# A nanobody against Bacteroidota arsenate reductase

The nanobody covered a patch near the N-terminus of arsenate reductase from Bacteroidota, made up of a helix face, the edge of a short strand and the adjoining loops. All structures and outcomes described here came from computational models, and none was checked at the bench.

Target sequence: MLTIYGIKNCDTMKKAFQWLEAKKIPYSFHNYKEAGIDKKTLDLWLKHFPTDKLINTKGTTYRALPDADKATIGNKAKAIQLMMARPSLIKRPVWDFGNGTFYLGWNQEELEGMI

Starting nanobody: QVQLVESGGGLVQPGGSLRLSCAASGSISSDYNNGWYRQAPGKQRELVAHISFFDITNYADSVKGRFTISRDNAKNTVYLQMNSLKPEDTAVYYCNEGDKNWYRPFSGGGNPDDSWGQGTQVTVSS

This is the structural model for those sequences.
Amino acid sequence: MLTIYGIKNCDTMKKAFQWLEAKKIPYSFHNYKEAGIDKKTLDLWLKHFPTDKLINTKGTTYRALPDADKATIGNKAKAIQLMMARPSLIKRPVWDFGNGTFYLGWNQEELEGMI
Amino acid sequence: QVQLVESGGGLVQPGGSLRLSCAASGSISSDYNNGWYRQAPGKQRELVAHISFFDITNYADSVKGRFTISRDNAKNTVYLQMNSLKPEDTAVYYCNEGDKNWYRPFSGGGNPDDSWGQGTQVTVSS
């Protein structure tokens, strides 16, 4: 079962859902703003993506962090705490294909090979 | 499950218009998928229009350009605007609502596990 993690008000999320629905692929949506994100899930993702790939350092949420918090993102435990407190730090979408395979972001050519 | 009630059906001449409403006792919101289906006498129920929880719309080919699905979250209501009506649009129209934040393809007569309304009759005749 495909699960897509992210937020609603995002152009990239809309592209992903439009593409999936045009292909008639069933999916569920995990909305960070509604359901948050837990440590177990982030621990799993960090086995597939390093923190510098998973955290959106070019986004407004990251730029608004205190410098002390920005300095801690190289520490896995601190990065997890930041992402749980502010899920908007996490790049989106995160794709969980339900078989131990994950994808981060949006690239239609790459995703065509994964569904 | 939510309770869904359709209204706005009636008798109309070819070329006329109707607007159907589907009012929910719970929440019709952007978190849910909603659809309109129709069933003519002696036929199976078929999809007319669908709006996903991400506000992506899809239409049966037979109604494209004539019908528009929309949603008003403040009123917990889904609408079907039907323009340029034809005798072949004569049917009982049903609304439905699927699971929160879940997309399933909207083929055939719809998912029986969804919440369904009781239907409203639309009759198009001269």
């Amino acid at each position: 079962m495909l699960t897509i993690y992210g937020i609603k008000n995002c152009d990239t999320m809309k592209k992903a859902f439009q593409w999936l629905e045009a292909k008639k692929i069933p999916y569920s949506f995990h909305n960070y703003k509604e359901a948050g994100i837990d440590k177990k899930t982030l621990d799993l993702w960090l086995k597939h993506f390093p923190t510098d790939k998973l955290i959106n350092t070019k986004g407004t949420t990251y730029r608004a962090l205190p410098d002390a918090d920005k300095a801690t993102i190289g520490n896995k435990a601190k990065a997890i705490q930041l992402m749980m407190a502010r899920p908007s730090l996490i790049k989106r979408p995160v794709w969980d294909f339900g078989n131990g395979t994950f994808y981060l972001g949006w690239n239609q050519e790459e995703l065509e090979g994964m569904i | 499950q939510v309770q869904l009630v359709e209204s706005g059906g009636g008798l109309v001449q070819p070329g006329g218009s109707l607007r159907l409403s589907c009012a929910a006792s719970g929440s019709i919101s952007s978190d849910y998928n909603n659809g309109w289906y129709r069933q003519a006498p002696g036929k199976q129920r078929e999809l007319v229009a669908h709006i996903s929880f991400f506000d992506i719309t899809n239409y049966a080919d037979s109604v494209k350009g004539r019908f528009t699905i929309s949603r008003d979250n403040a009123k917990n209501t889904v609408y079907l605007q039907m323009n340029s009506l034809k005798p072949e649009d004569t049917a009982v129209y049903y609304c439905n609502e699927g699971d929160k934040n879940w997309y399933r393809p909207f083929s055939g007569g719809g998912n029986p596990d969804d919440s369904w309304g009781q239907g409203t009759q639309v009759t198009v005749s001269s």

Numbering ran sequentially along each chain, without an antibody scheme. The target's helix presented Phe17, Gln18 and Glu21, followed by a loop from Lys24 to Tyr27 and a strand carrying Ser28 and Phe29. Lys8 and Glu34 added charges nearby. Every swap was made in the nanobody, and each mutant was compared with the template, the best design up to that point.

## CDR2 and the target helix

With I56W, predicted affinity fell sharply. The binder's Ile56 had rested against the target's Phe17, Gln18 and Glu21, whereas tryptophan reached only Gln18. The hydrogen bonds from binder Ser30 to Lys8 and binder Ser52 to Glu21 also disappeared, suggesting that the large ring disturbed the surrounding fit.

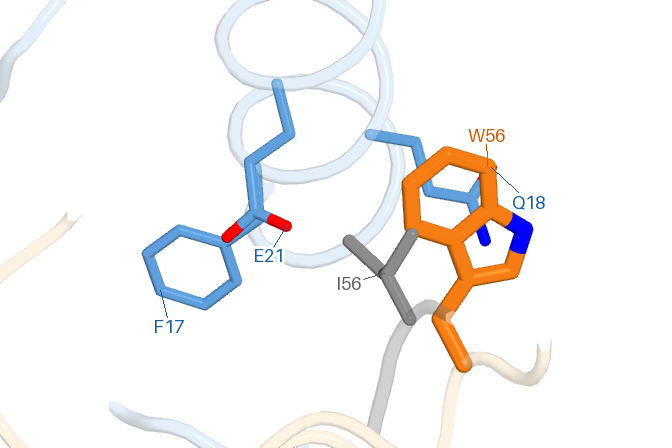
I56W beside target Phe17, Gln18 and Glu21, with the old side chain gray, the new one orange and target residues blue. Dashes in these pictures mark polar contacts in a single prediction; the text goes by what most predictions agree on, which may be fewer bonds.

F54D was expected to weaken binding greatly. The binder's Phe54 had lain against the target's Lys8, Met13, Lys14 and Phe17, but the aspartate mutant could not be placed reliably. A negative charge close to target Glu21 may have been unwelcome.

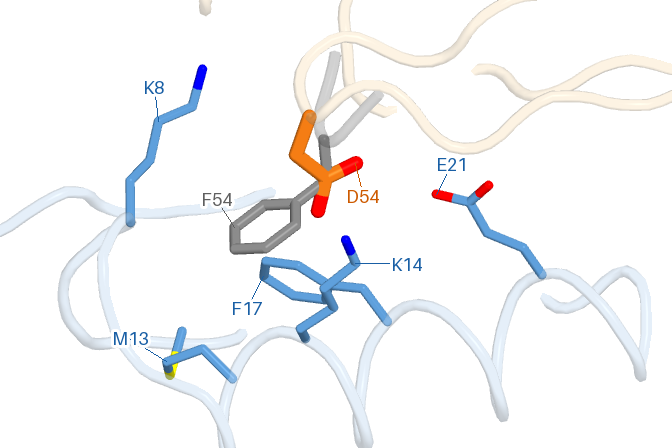
F54D laid onto the earlier design's pose, with target Lys8, Met13, Lys14, Phe17 and Glu21.

In the F54S mutant, modelled recognition of the target improved. Serine gave up the ring's contacts with target Lys8, Met13 and Lys14, but still touched Phe17 and formed a hydrogen bond to Glu21. A small, neutral hydroxyl apparently suited this acidic neighbor. The mutant became the template.

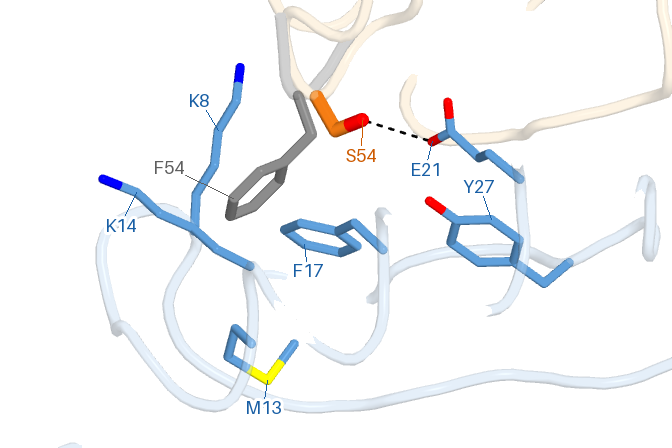
F54S with target Lys8, Met13, Lys14, Phe17, Glu21 and Tyr27.

## Contacts around the target's Tyr27

With Y103R, computed affinity dropped steeply. Tyr103 in CDR3 had nestled among the target's Glu21, Lys24, Ile25 and Tyr27, pairing its backbone with that of Tyr27. The arginine mutant had no dependable binding mode, perhaps because a flexible, charged chain could not replace the flat ring.

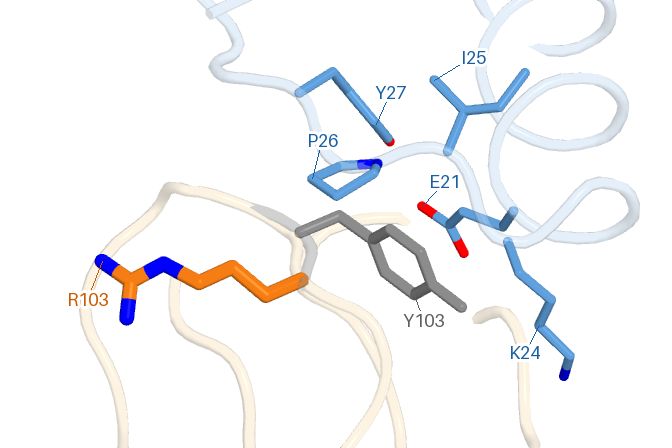
Y103R with target Glu21, Lys24, Ile25, Pro26 and Tyr27.

F53Y was predicted to weaken binding severely. Like the binder's Phe53, tyrosine sat against the target's Phe17, Tyr27 and Phe29 and made a backbone hydrogen bond to Lys8. It even added a hydrogen bond to Tyr27. These contacts did not explain the loss, although burying a hydroxyl among aromatic rings may have been costly.

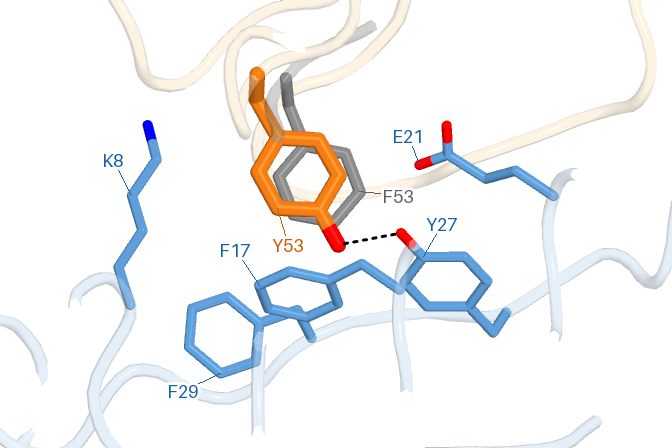
F53Y with target Lys8, Phe17, Glu21, Tyr27 and Phe29.

In the S54F + R104P mutant, predicted recognition was far poorer than in the template. Phe54 traded the hydrogen bond to target Glu21 for contact with Lys8 and Lys14. Pro104 met the target's Lys24 and Pro26, where arginine had made no lasting contact. The nanobody shifted, and its Asn101 lost the backbone pairing with target Phe29. The damage could not be divided between the swaps.

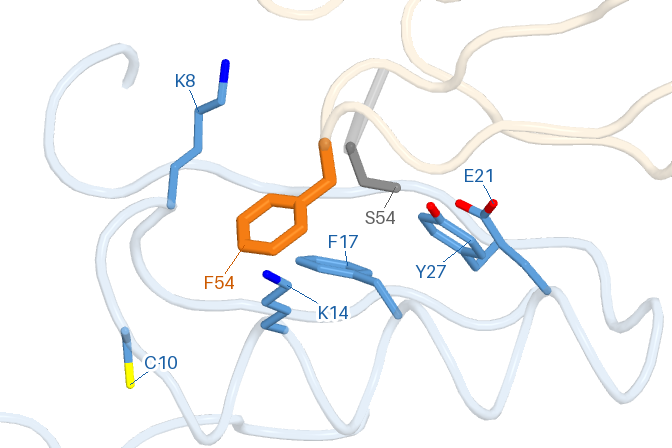
S54F with target Lys8, Cys10, Lys14, Phe17, Glu21 and Tyr27.

## The helix face and the strand edge

With I56L, modelled affinity declined sharply. Leucine touched the same target residues as isoleucine, Phe17, Gln18 and Glu21, so the contacts offered no explanation. Together with the tryptophan result, this suggested a need for isoleucine's compact, beta-branched shape.

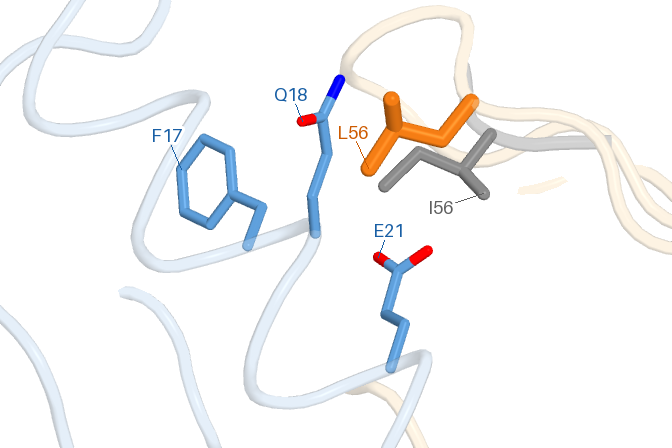
I56L with target Phe17, Gln18 and Glu21.

S29K + W102I was expected to strengthen binding. The binder's Ser29 had only grazed target Glu34, and lysine found no stable partner. Ile102 kept tryptophan's contact with target Ser28 but lost the one with Met1. The contacts revealed neither the source of the gain nor which swap mattered, and both were carried into the new template.

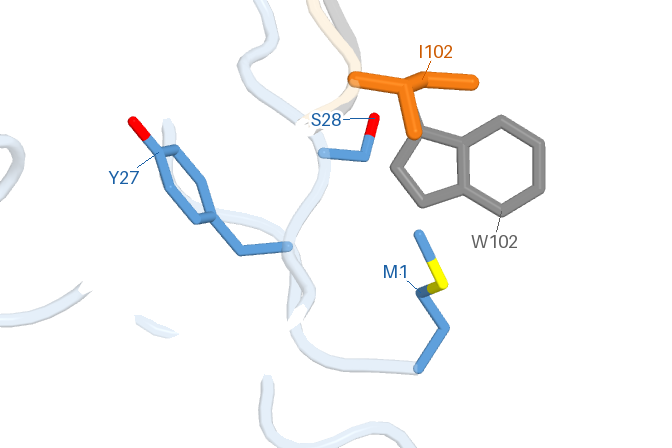
W102I with target Met1, Tyr27 and Ser28.

## Binder positions 54 and 103 to 105

On this template, the S54F + R104P mutant showed poorer predicted recognition. Phe54 touched target Lys8 and Phe17 without bonding to Glu21, and Pro104 only brushed Pro26. The binder's Phe106 reached target Lys24, but Pro105 lost that contact and Phe53 lost Phe17. Reversing the earlier serine swap plausibly contributed to the decline.

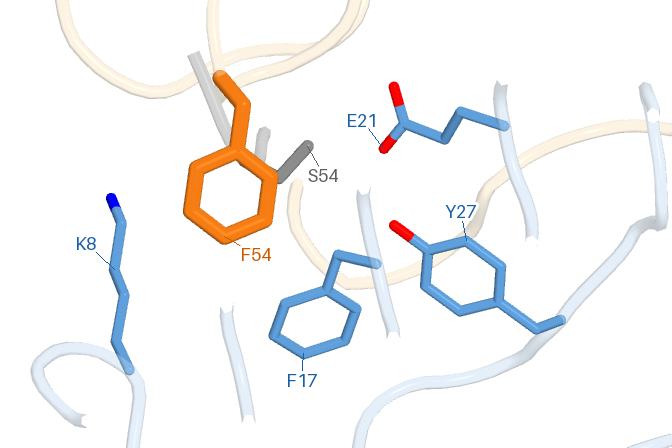
S54F with target Lys8, Phe17, Glu21 and Tyr27.

With Y103R on the same template, computed affinity again fell steeply, and no credible complex emerged. Here the binder's Tyr103 had also been hydrogen-bonded to the backbone of target Glu21. That acidic neighbor was apparently not enough to make arginine a workable substitute.

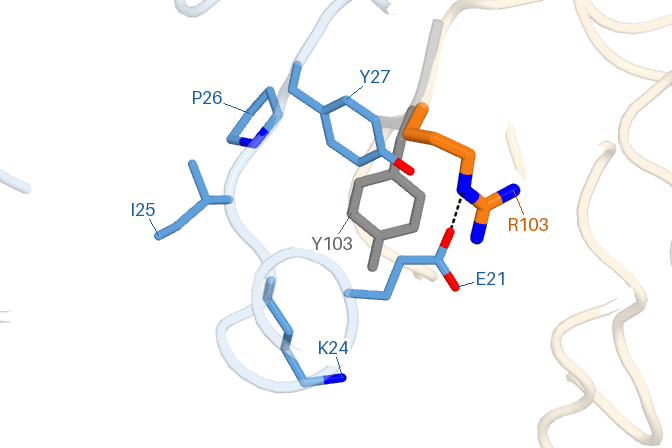
Y103R with target Glu21, Lys24, Ile25, Pro26 and Tyr27.

S54Y + P105I was predicted to weaken binding greatly. Tyr54 lay against the target's Lys8, Lys14 and Phe17, but did not reproduce serine's bond to Glu21. Ile105 lost proline's hold on target Lys24 and Pro26. Either loss could have been responsible.

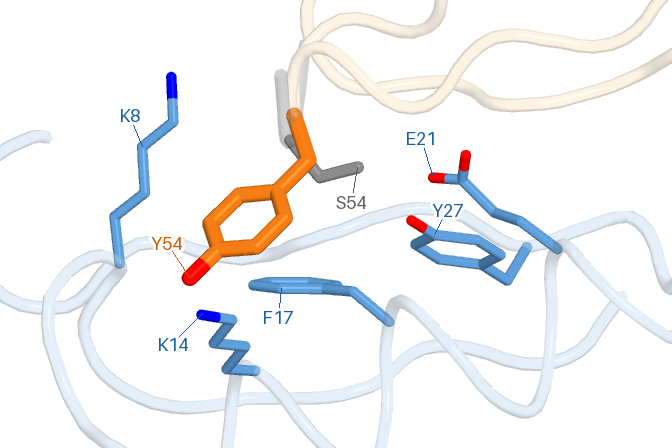
S54Y with target Lys8, Lys14, Phe17, Glu21 and Tyr27.

## CDR1 and the surrounding interface

In the S30T mutant, modelled recognition roughly equalled the template's. The binder's Ser30 had made a backbone hydrogen bond to target Lys8, whereas threonine merely skimmed Glu34. A new bond from binder Asn101 to Glu34 may have compensated. The swap was not kept.

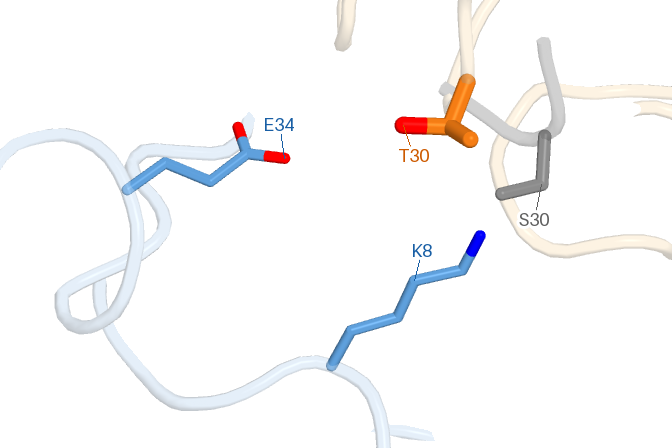
S30T with target Lys8 and Glu34.

With I56L + Y103P, predicted affinity dropped sharply, and the model could not settle on a placement. Leucine had already fared badly alone. Proline removed the ring that lay along the target's Lys24 to Tyr27 loop, as well as the backbone NH available for pairing, so both swaps were suspect.

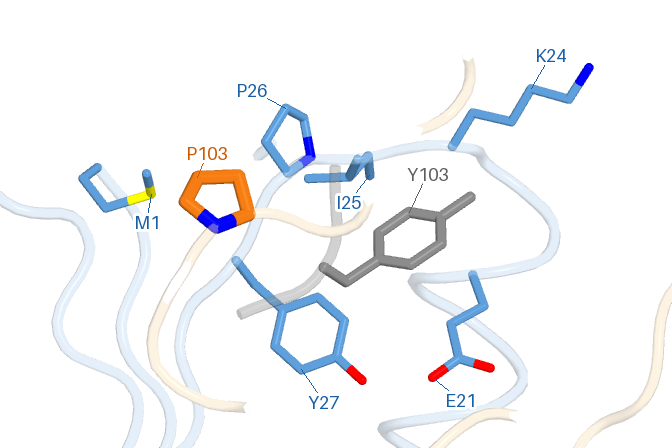
Y103P with target Met1, Glu21, Lys24, Ile25, Pro26 and Tyr27.

D31N + S52T was expected to leave binding about the same. The binder's Asp31 had formed a salt bridge with target Lys8 while sitting near the like-charged Glu34; neutral asparagine hydrogen-bonded to both. Thr52 kept serine's bond to target Glu21 and pressed against it. Binder Asp55 picked up a salt bridge to Lys8 and Asn101 bonded to Glu34, while Ser30 lost its bond to Lys8. These exchanges seemed to balance, and the template was retained.

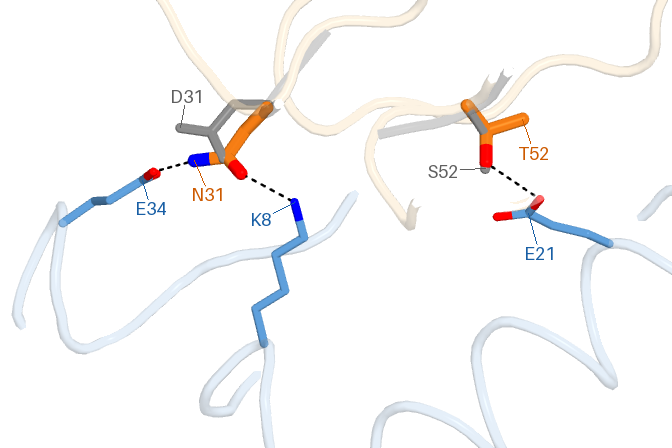
D31N + S52T with target Lys8, Glu21 and Glu34.

## CDR3 and the target loop

In the Y103P + P105A mutant, computed recognition was much poorer. The nanobody moved, leaving Pro103 by the target's Met1 and Ser28, away from tyrosine's site, while Ala105 lost proline's contacts with Lys24 and Pro26. Binder Arg104 gained a salt bridge to target Glu21, but Ser52 and Ser54 lost their bonds to it, and Asn101 came unpaired from target Phe29. Together, the replaced residues appeared to have held the loop in register.

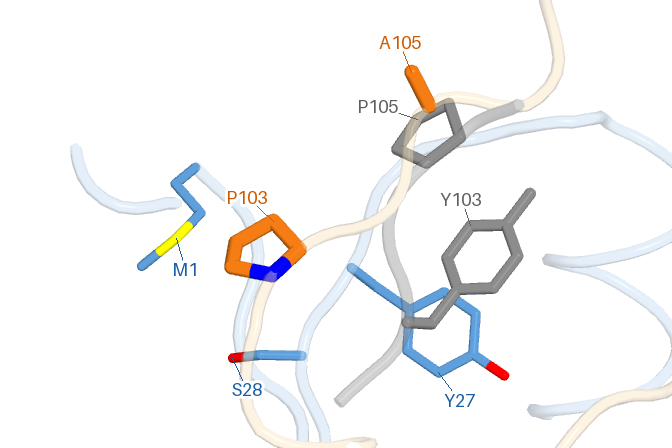
Y103P + P105A with target Met1, Tyr27 and Ser28, the old binder laid onto the new pose.

With S54L + P105Y, modelled affinity fell steeply, and no trustworthy arrangement was found. Leucine lacked serine's hydroxyl for target Glu21, and tyrosine replaced the small, rigid ring beside Lys24 and Pro26. Their separate effects remained unknown.

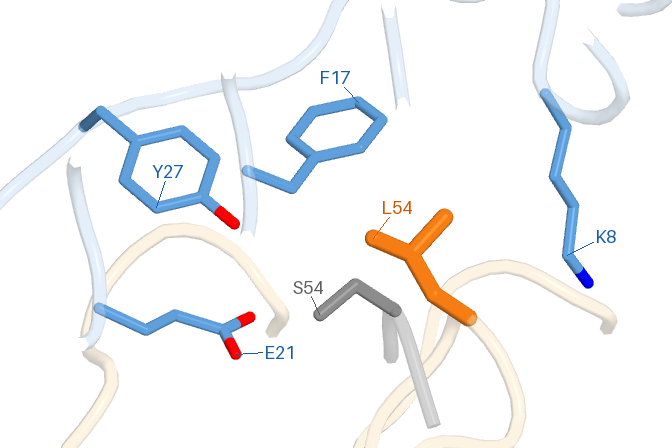
S54L with target Lys8, Phe17, Glu21 and Tyr27.

F106P was predicted to strengthen binding. Neither phenylalanine nor proline at this binder position made a persistent target contact. Binder Asn101 gained a hydrogen bond to target Glu34, and Tyr103 lost touch with Lys24. The effect was probably indirect, perhaps a stiffening of CDR3. The swap was kept.

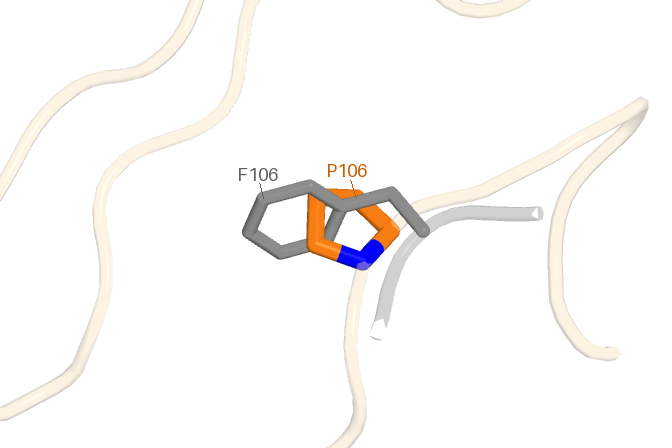
F106P, with no target residue close enough to be drawn.

## What the target wanted from a binder

The best design combined S29K, F54S, W102I and F106P. It was predicted to bind far better than the starting nanobody, with a confidently modelled interface.

Final nanobody: QVQLVESGGGLVQPGGSLRLSCAASGSIKSDYNNGWYRQAPGKQRELVAHISFSDITNYADSVKGRFTISRDNAKNTVYLQMNSLKPEDTAVYYCNEGDKNIYRPPSGGGNPDDSWGQGTQVTVSS

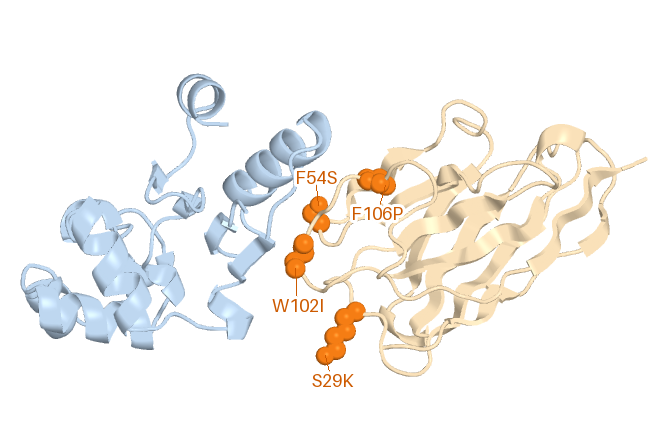
The final complex, with the target pale blue, the binder pale orange and side chains that differ from the start as orange spheres.

Against the target's helix and aromatic cluster, the predictions favored phenylalanine at binder position 53, isoleucine at 56, and small hydroxyl side chains at 52 and 54 to bond with Glu21. Along the target's loop and strand, they favored the Tyr103 ring and its backbone pairing with Tyr27. Asn101 paired with target Phe29, and Pro105 seemed worth keeping, though it was never changed alone. Binder Lys100 held a salt bridge to target Glu34 that no swap tested, while positions 30 and 31 tolerated conservative polar changes near Lys8.

The predictions argued against bulk or negative charge at binder position 54, an added hydroxyl at 53, leucine or tryptophan at 56, and any loss of the tyrosine at 103.